The starting design was a 63-residue minibinder whose two helices, joined by a loop, lay against phosphoglycerate mutase from Shewanella.

Target: MNYRHRLNQWILAMSLLSLSTLCCALPAYSTEHKDAQIKEASSQTELVIFLVRHGEKDTGDNPSLTAEGKQRAEQLAAMLANNQLDGIYSTDYKRTQETAGPSALKQQLEIQSYDPRHLEDFSDALKAKTGRYLVVGHSNTTTALVSLLGGEPQGDIDDSSEFNRLYILNIKHTKHGNEVTSVLLRYGANH

Starting binder: MTLEELEKLFSEVQKFEKEMERIEKQKGKFSPEQIEAIKKILFELRIMLIDLFVMIVEERSKQ

A model of the two together, with the target as the first chain:
């Protein structure tokens, strides 16, 4: 197979994927969210948790975000803007606080600290809540917390190069235990 | 749409994003303008998927 045929196959695949994705998403979005989606109040009975690692950071002890990391934090805030959050949690490090910062500003919320050394206790506290939450952590604590919440980490985060995972969990408490829906998006720059 | 169908859409979008990573790194035949347009579309698609996820899971809880 020559290069032209291979390229045409890629273009067709991307077109079909995009069209199929839009065809399924647009009708549902229009039906359920038309003009009323902005700043919708959270559910009083459901729990939705957004989990991310901090953005790209400088070197050193307790570093701040790079310019690229700051841009990633802004993109995160923009992606969540239509869903009013009830809380924002971060570990007590510059990079995680700065990653949560644009969301906290846009949502008019204070960032609450959690201790990454006590993730089981934190996961129990989160499971007792209702509403919508953003949780910012580190490569190891983010995947550990996703697992503790009953979600799917989908492999370890590469500490050296991977800043682009957005985990989205729904936790439904039932008579028979928790029902967890776990999805993953990637966002922003890849490196 | 069902939650299962939405989960499949999330998976398909993730696969597509990984393919875009490979294409971008290989300096393929796409112009910078084409790549930027695709990235803009993907960003809007992510917003729609997030909003749809929240709507569907919160609506289903009312049953």

The binder's second helix made most of the interface. Its F43, I47 and I50 gathered around target M79, F53 lay on the strands bearing target I168 and V183, and D51 hydrogen-bonded to target Y29, N82 and N83. From the first helix, F10 joined the strand contacts. All structures and changes in binding here were predicted, not measured. Each variant was made from the parent, the best design up to that point.

The first replacement was I38->M, at a second-helix position with no steady hold on the target. With it, the binder was predicted to bind more tightly. M38 reached target L12, and binder Q14 gained a hydrogen bond to the backbone of target L184. The longer, flexible methionine probably spanned a gap that isoleucine could not. This variant became the parent.

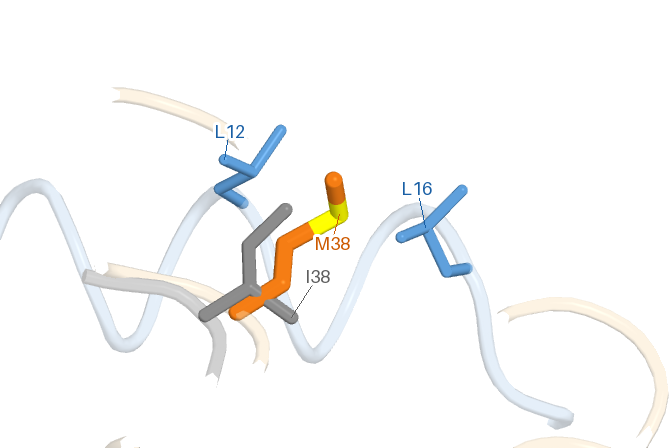
I38->M beside target L12 and L16, with the old side chain gray, the new one orange and target residues blue. The close-ups each come from a single predicted structure, whose polar contacts are dashed; the text goes by what most predictions agree on, which may be fewer bonds.

Next came E17->K, E24->H, E58->D and K62->E. Binder E17 had hydrogen-bonded to the backbone of target R186, E24 to target N190, and E58 had formed a salt bridge with target R132; K62 had no stable partner. Predicted binding went down sharply. The pose shifted, K17 turned to target H191, and H24 lost touch, while D58 kept the bridge. The lost first-helix hydrogen bonds may have mattered, but no replacement could be singled out.

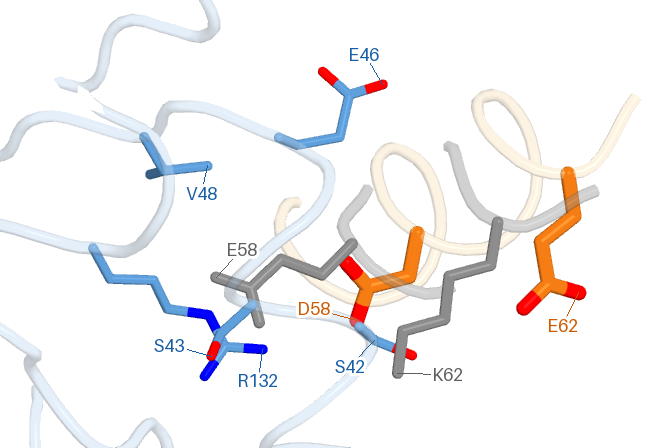
E58->D and K62->E, with target S43, E46 and R132.

Another variant combined E17->Q, I41->S, L45->M and I47->H. Besides E17's bond to target R186, this involved I41, lying against target Q9, W10 and A13; L45, grazing target W10 and L17; and I47, resting on target M79. The computed result was a large loss relative to the parent. In a shifted pose, M45 met target M14 and L17, and H47 hydrogen-bonded to target N82 and the M79 backbone, but Q17 made only glancing contact and S41 none that lasted. The new bonds perhaps could not repay the substitution of polar side chains for two packed isoleucines.

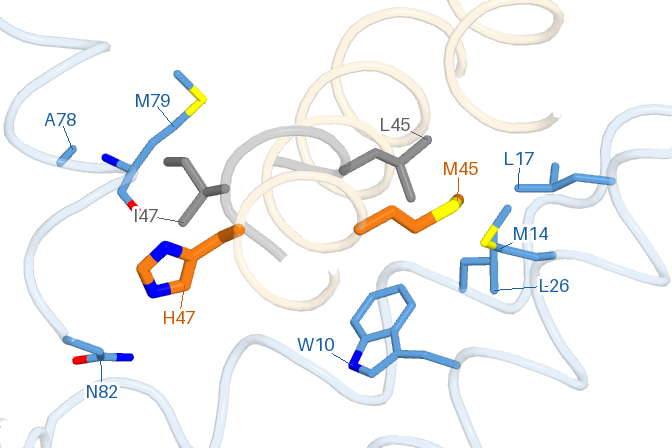
I47->H and L45->M among target M14, L17, M79 and N82.

Binder F16, which leaned on target L16 and L17, was then tested alone as F16->L. The prediction was no real change in binding. Leucine touched the same residues, suggesting that this contact needed no aromatic ring. The parent was kept.

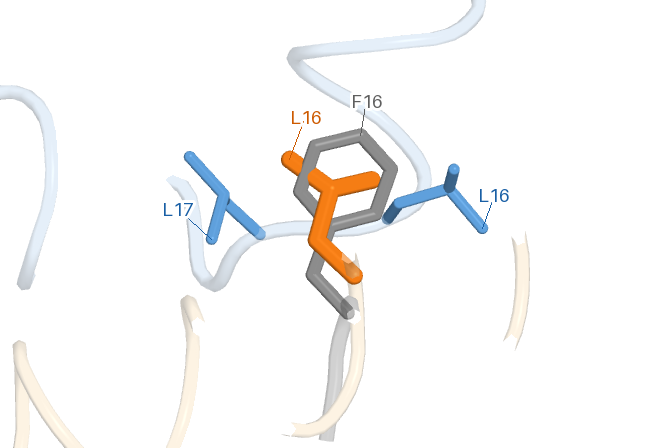
F16->L against target L16 and L17.

K8->F, I50->R, D51->W and E59->S were made together. K8 and E59 had little to do with the target, but I50 sat among target F50, M79, L80, L166 and L185, and D51 bonded to target Y29, N82 and N83. The variant was predicted to bind far less strongly than the parent. It could not be placed with confidence, so there were no new contacts to read. A charge in a hydrophobic pocket and a bulky ring in a polar site were the likeliest causes.

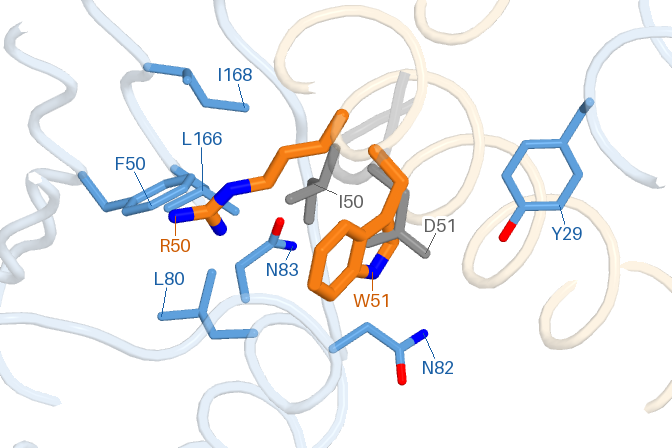
I50->R and D51->W laid onto the parent's pose, near target F50, L80, N82 and N83.

The following variant paired E7->K with E17->N, where E7 had touched target T181 and E17 target R186. This binder was expected to outbind the parent. K7 only brushed target T181 and V183, N17 hydrogen-bonded to target N190, and binder Q14 moved its backbone bond from target L184 to R186. The shorter amide may have let the first helix settle better, though the two replacements were not separated. Both were carried forward.

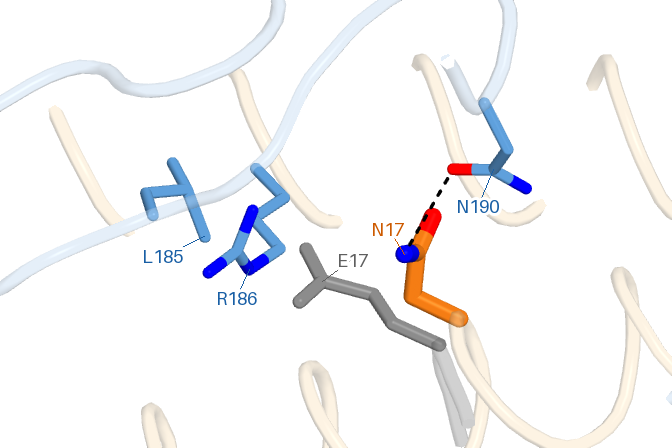
E17->N near target L185, R186 and N190.

Q14->L then removed the glutamine that lay along target L185 and R186 and bonded to the latter's backbone. With this replacement, the modelled binder held the target about as tightly. L14 covered target L184 through R186, so nonpolar contact plausibly made up for the hydrogen bond. The parent retained Q14.

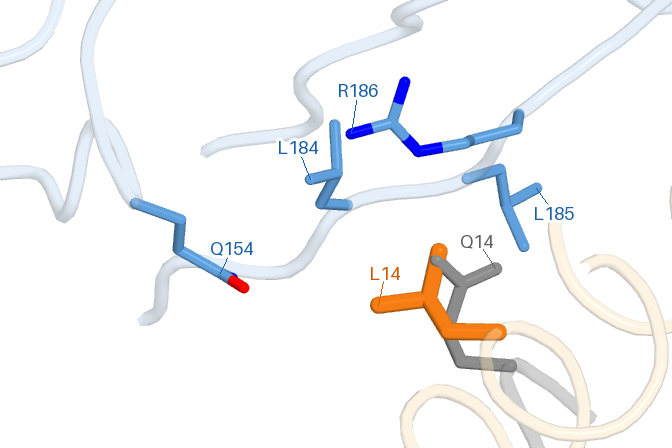
Q14->L alongside target L184, L185 and R186.

L3->F and S61->A altered the two ends of the binder, where L3 touched target T181 and S61 hydrogen-bonded to target E46. Predicted binding stayed put. Each new side chain kept the same neighbour, and binder V57 picked up target E46 and V48. The serine's bond seemed dispensable, and neither replacement was kept.

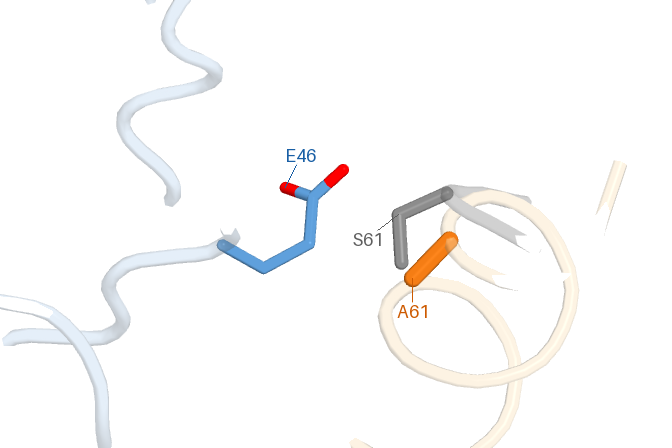
S61->A beside target E46, with the old binder laid onto the new pose.

L9->Y, F16->L, E19->L and R46->Q came as a set. Binder L9 had touched target T21, F16 target L16 and L17, and E19, faintly, target L16. R46 had lain across target M79, L185 and Y187, bonding to the R186 backbone. The computed outcome was a gain over the parent. The pose shifted, bringing Y9 onto target L22, binder L16 onto target L19, and K7 onto target T181 and V183; the binder's own L19 found no steady partner. Q46 kept the backbone bond and the contacts with target M79 and L185. Shedding a positive charge near target R186 may have helped, but the credit belonged to the set, which became the new parent.

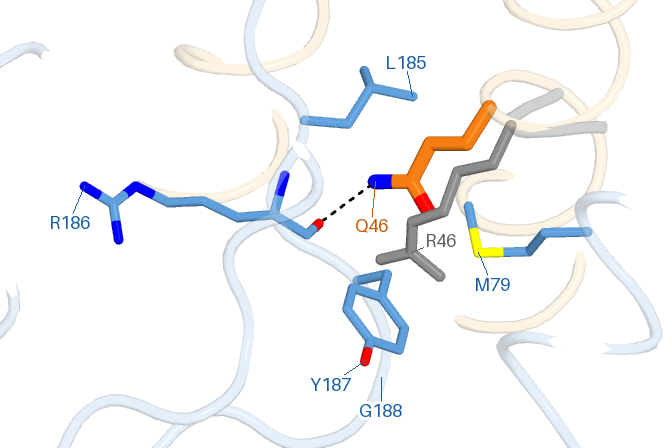
R46->Q among target M79, L185, R186 and Y187.

K27->P changed a loop residue with no stable target contact, while E58->K reversed the charge paired with target R132. The prediction showed essentially unchanged binding. P27 stayed clear of the target, and K58 sat near the like-charged R132 in a shifted pose. The parent stood.

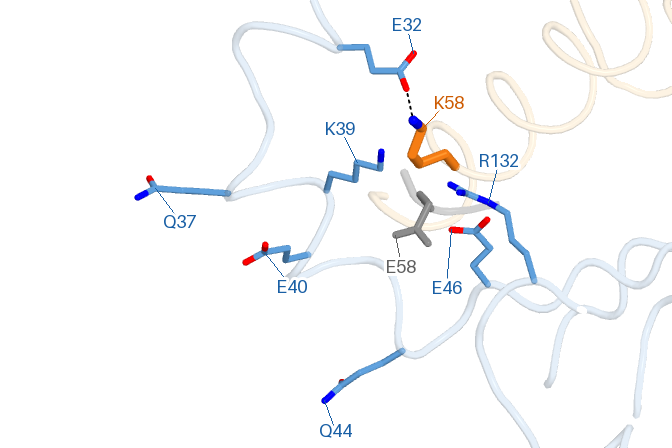
E58->K with target E40, E46 and R132.

E58->K was also made alone, again removing the salt bridge to target R132. This variant was predicted to bind about as strongly as the parent, and was not adopted. The pose moved, with lysine still close to the arginine. The bridge apparently contributed little, perhaps because water screened the charges.

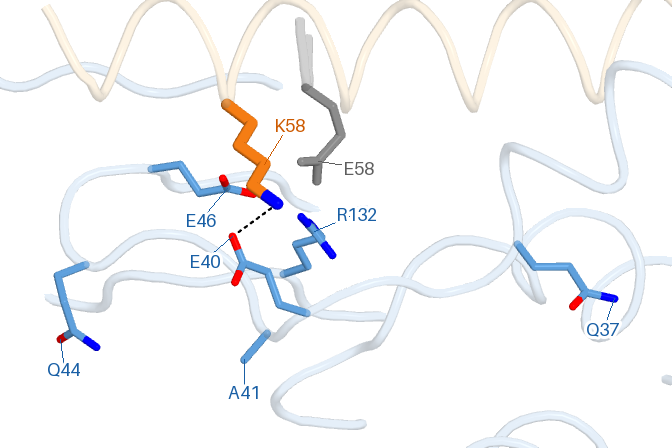
E58->K on its own, near target Q44, E46 and R132.

The next set was E24->Y, K29->P, F43->Y and S61->P. F43 had nestled against target Q75, A78 and M79, whereas E24 merely skimmed target N190, S61 skimmed target Q44 through E46, and K29 was free. This binder underperformed the parent in the prediction. The pose shifted and Y43 retained only target M79. Y24 and P29 made no lasting contact, though the P61 backbone bonded to target K172. The added hydroxyl may have fitted poorly, or proline may have disturbed the end of the helix.

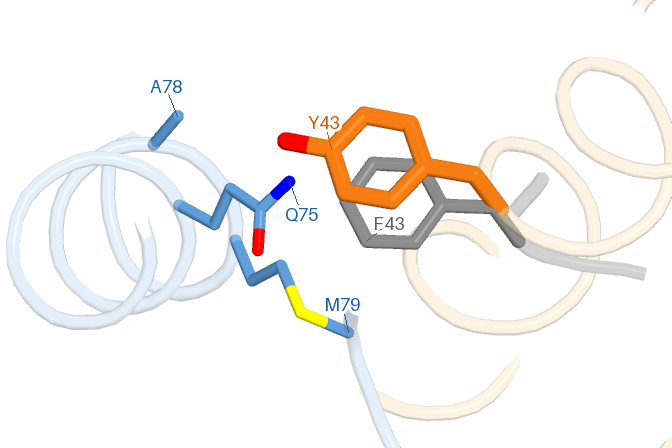
F43->Y facing target Q75, A78 and M79.

I23->L and F30->M, both without steady target contacts, accompanied D51->L and F53->L. D51 had bonded to target N82 and N83, and F53 had covered target I168, L169, N170 and V183. With these replacements, the binder was predicted to bind much less tightly. L23 and M30 remained uninvolved. In the altered pose L51 scarcely reached the asparagines, and L53 lay on target I168, V183 and L185, away from L169 and N170. Losing both the hydrogen bonds and the broad ring probably explained the drop.

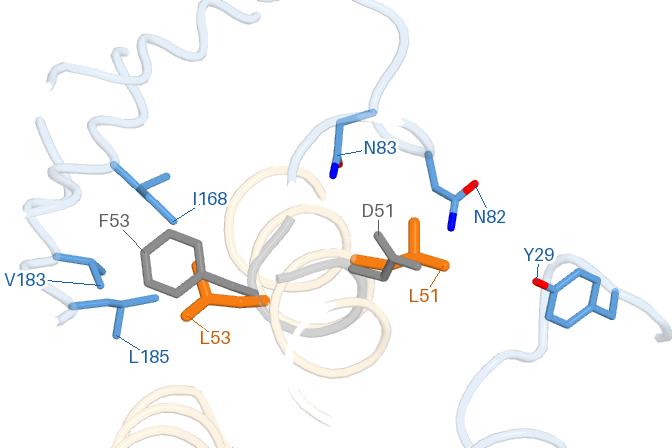
F53->L and D51->L near target N82, N83, I168 and V183, with the old binder laid onto the new pose.

E21->L and F53->Y replaced a glutamate resting on target N190 and that same ring on the target's strands. Computed binding went down. L21 still touched target N190, and Y53 hydrogen-bonded to target T181 and the N170 backbone, but the pose shifted and binder L3, K7 and V57 each lost contact with a neighbour. Accommodating the hydroxyl may have cost more than its bonds returned, although E21->L could have contributed.

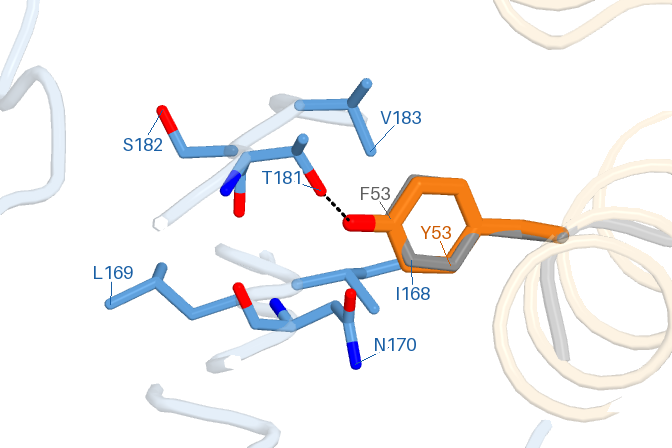
F53->Y among target I168, N170, T181 and V183, with the old binder laid onto the new pose.

E58->D and S61->D put aspartates in place of the glutamate bridging to target R132 and the serine skimming target Q44 through E46. The predicted result was parity with the parent. D58 preserved the bridge and D61 hydrogen-bonded to target T45, to no evident benefit, so the parent remained.

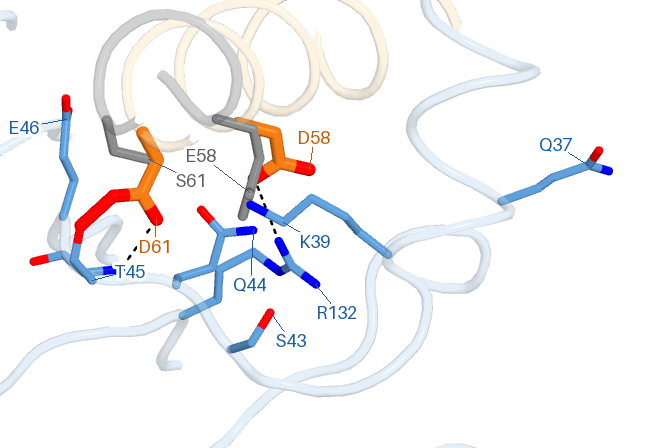
S61->D and E58->D with target T45, E46 and R132.

The best design overall therefore carried E7->K, L9->Y, F16->L, E17->N, E19->L, I38->M and R46->Q. It had a confidently modelled interface and was predicted to bind far better than the start.

Final binder: MTLEELKKYFSEVQKLNKLMERIEKQKGKFSPEQIEAMKKILFELQIMLIDLFVMIVEERSKQ

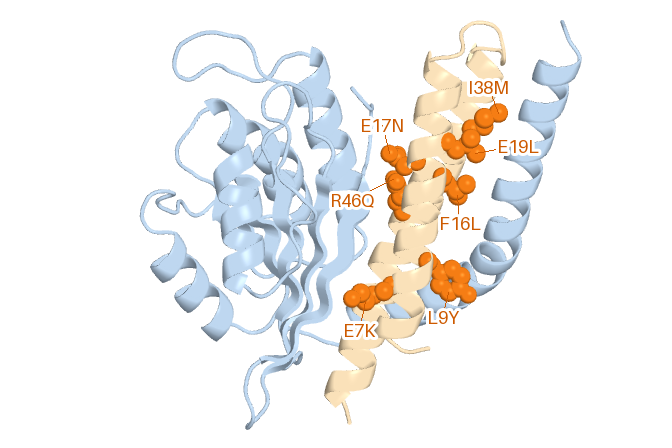
The final complex, with the target pale blue, the binder pale orange and side chains differing from the start as orange spheres.

For this target, the predictions favored a hydrophobic core: binder F43, I47 and I50 around target M79, with F10 and F53 on the strands around target I168 and V183. Beside it, they favored a small hydrogen-bonding residue, D51, facing target N82 and N83. Neutral amides suited binder positions 46 and 17, reaching the target's R186 backbone and N190. Methionine at 38 was the only replacement to give a predicted gain alone, though its contact with target L12 did not persist in the final pose. Binder positions 14, 16, 58 and 61 tolerated the single or paired replacements tried there, even charge reversal at 58. The things to avoid, all inferred from combined replacements, were polar or charged side chains at 47 and 50, hydrophobic ones at 51, tyrosine at 43, and either a smaller or a hydroxyl-bearing side chain at 53.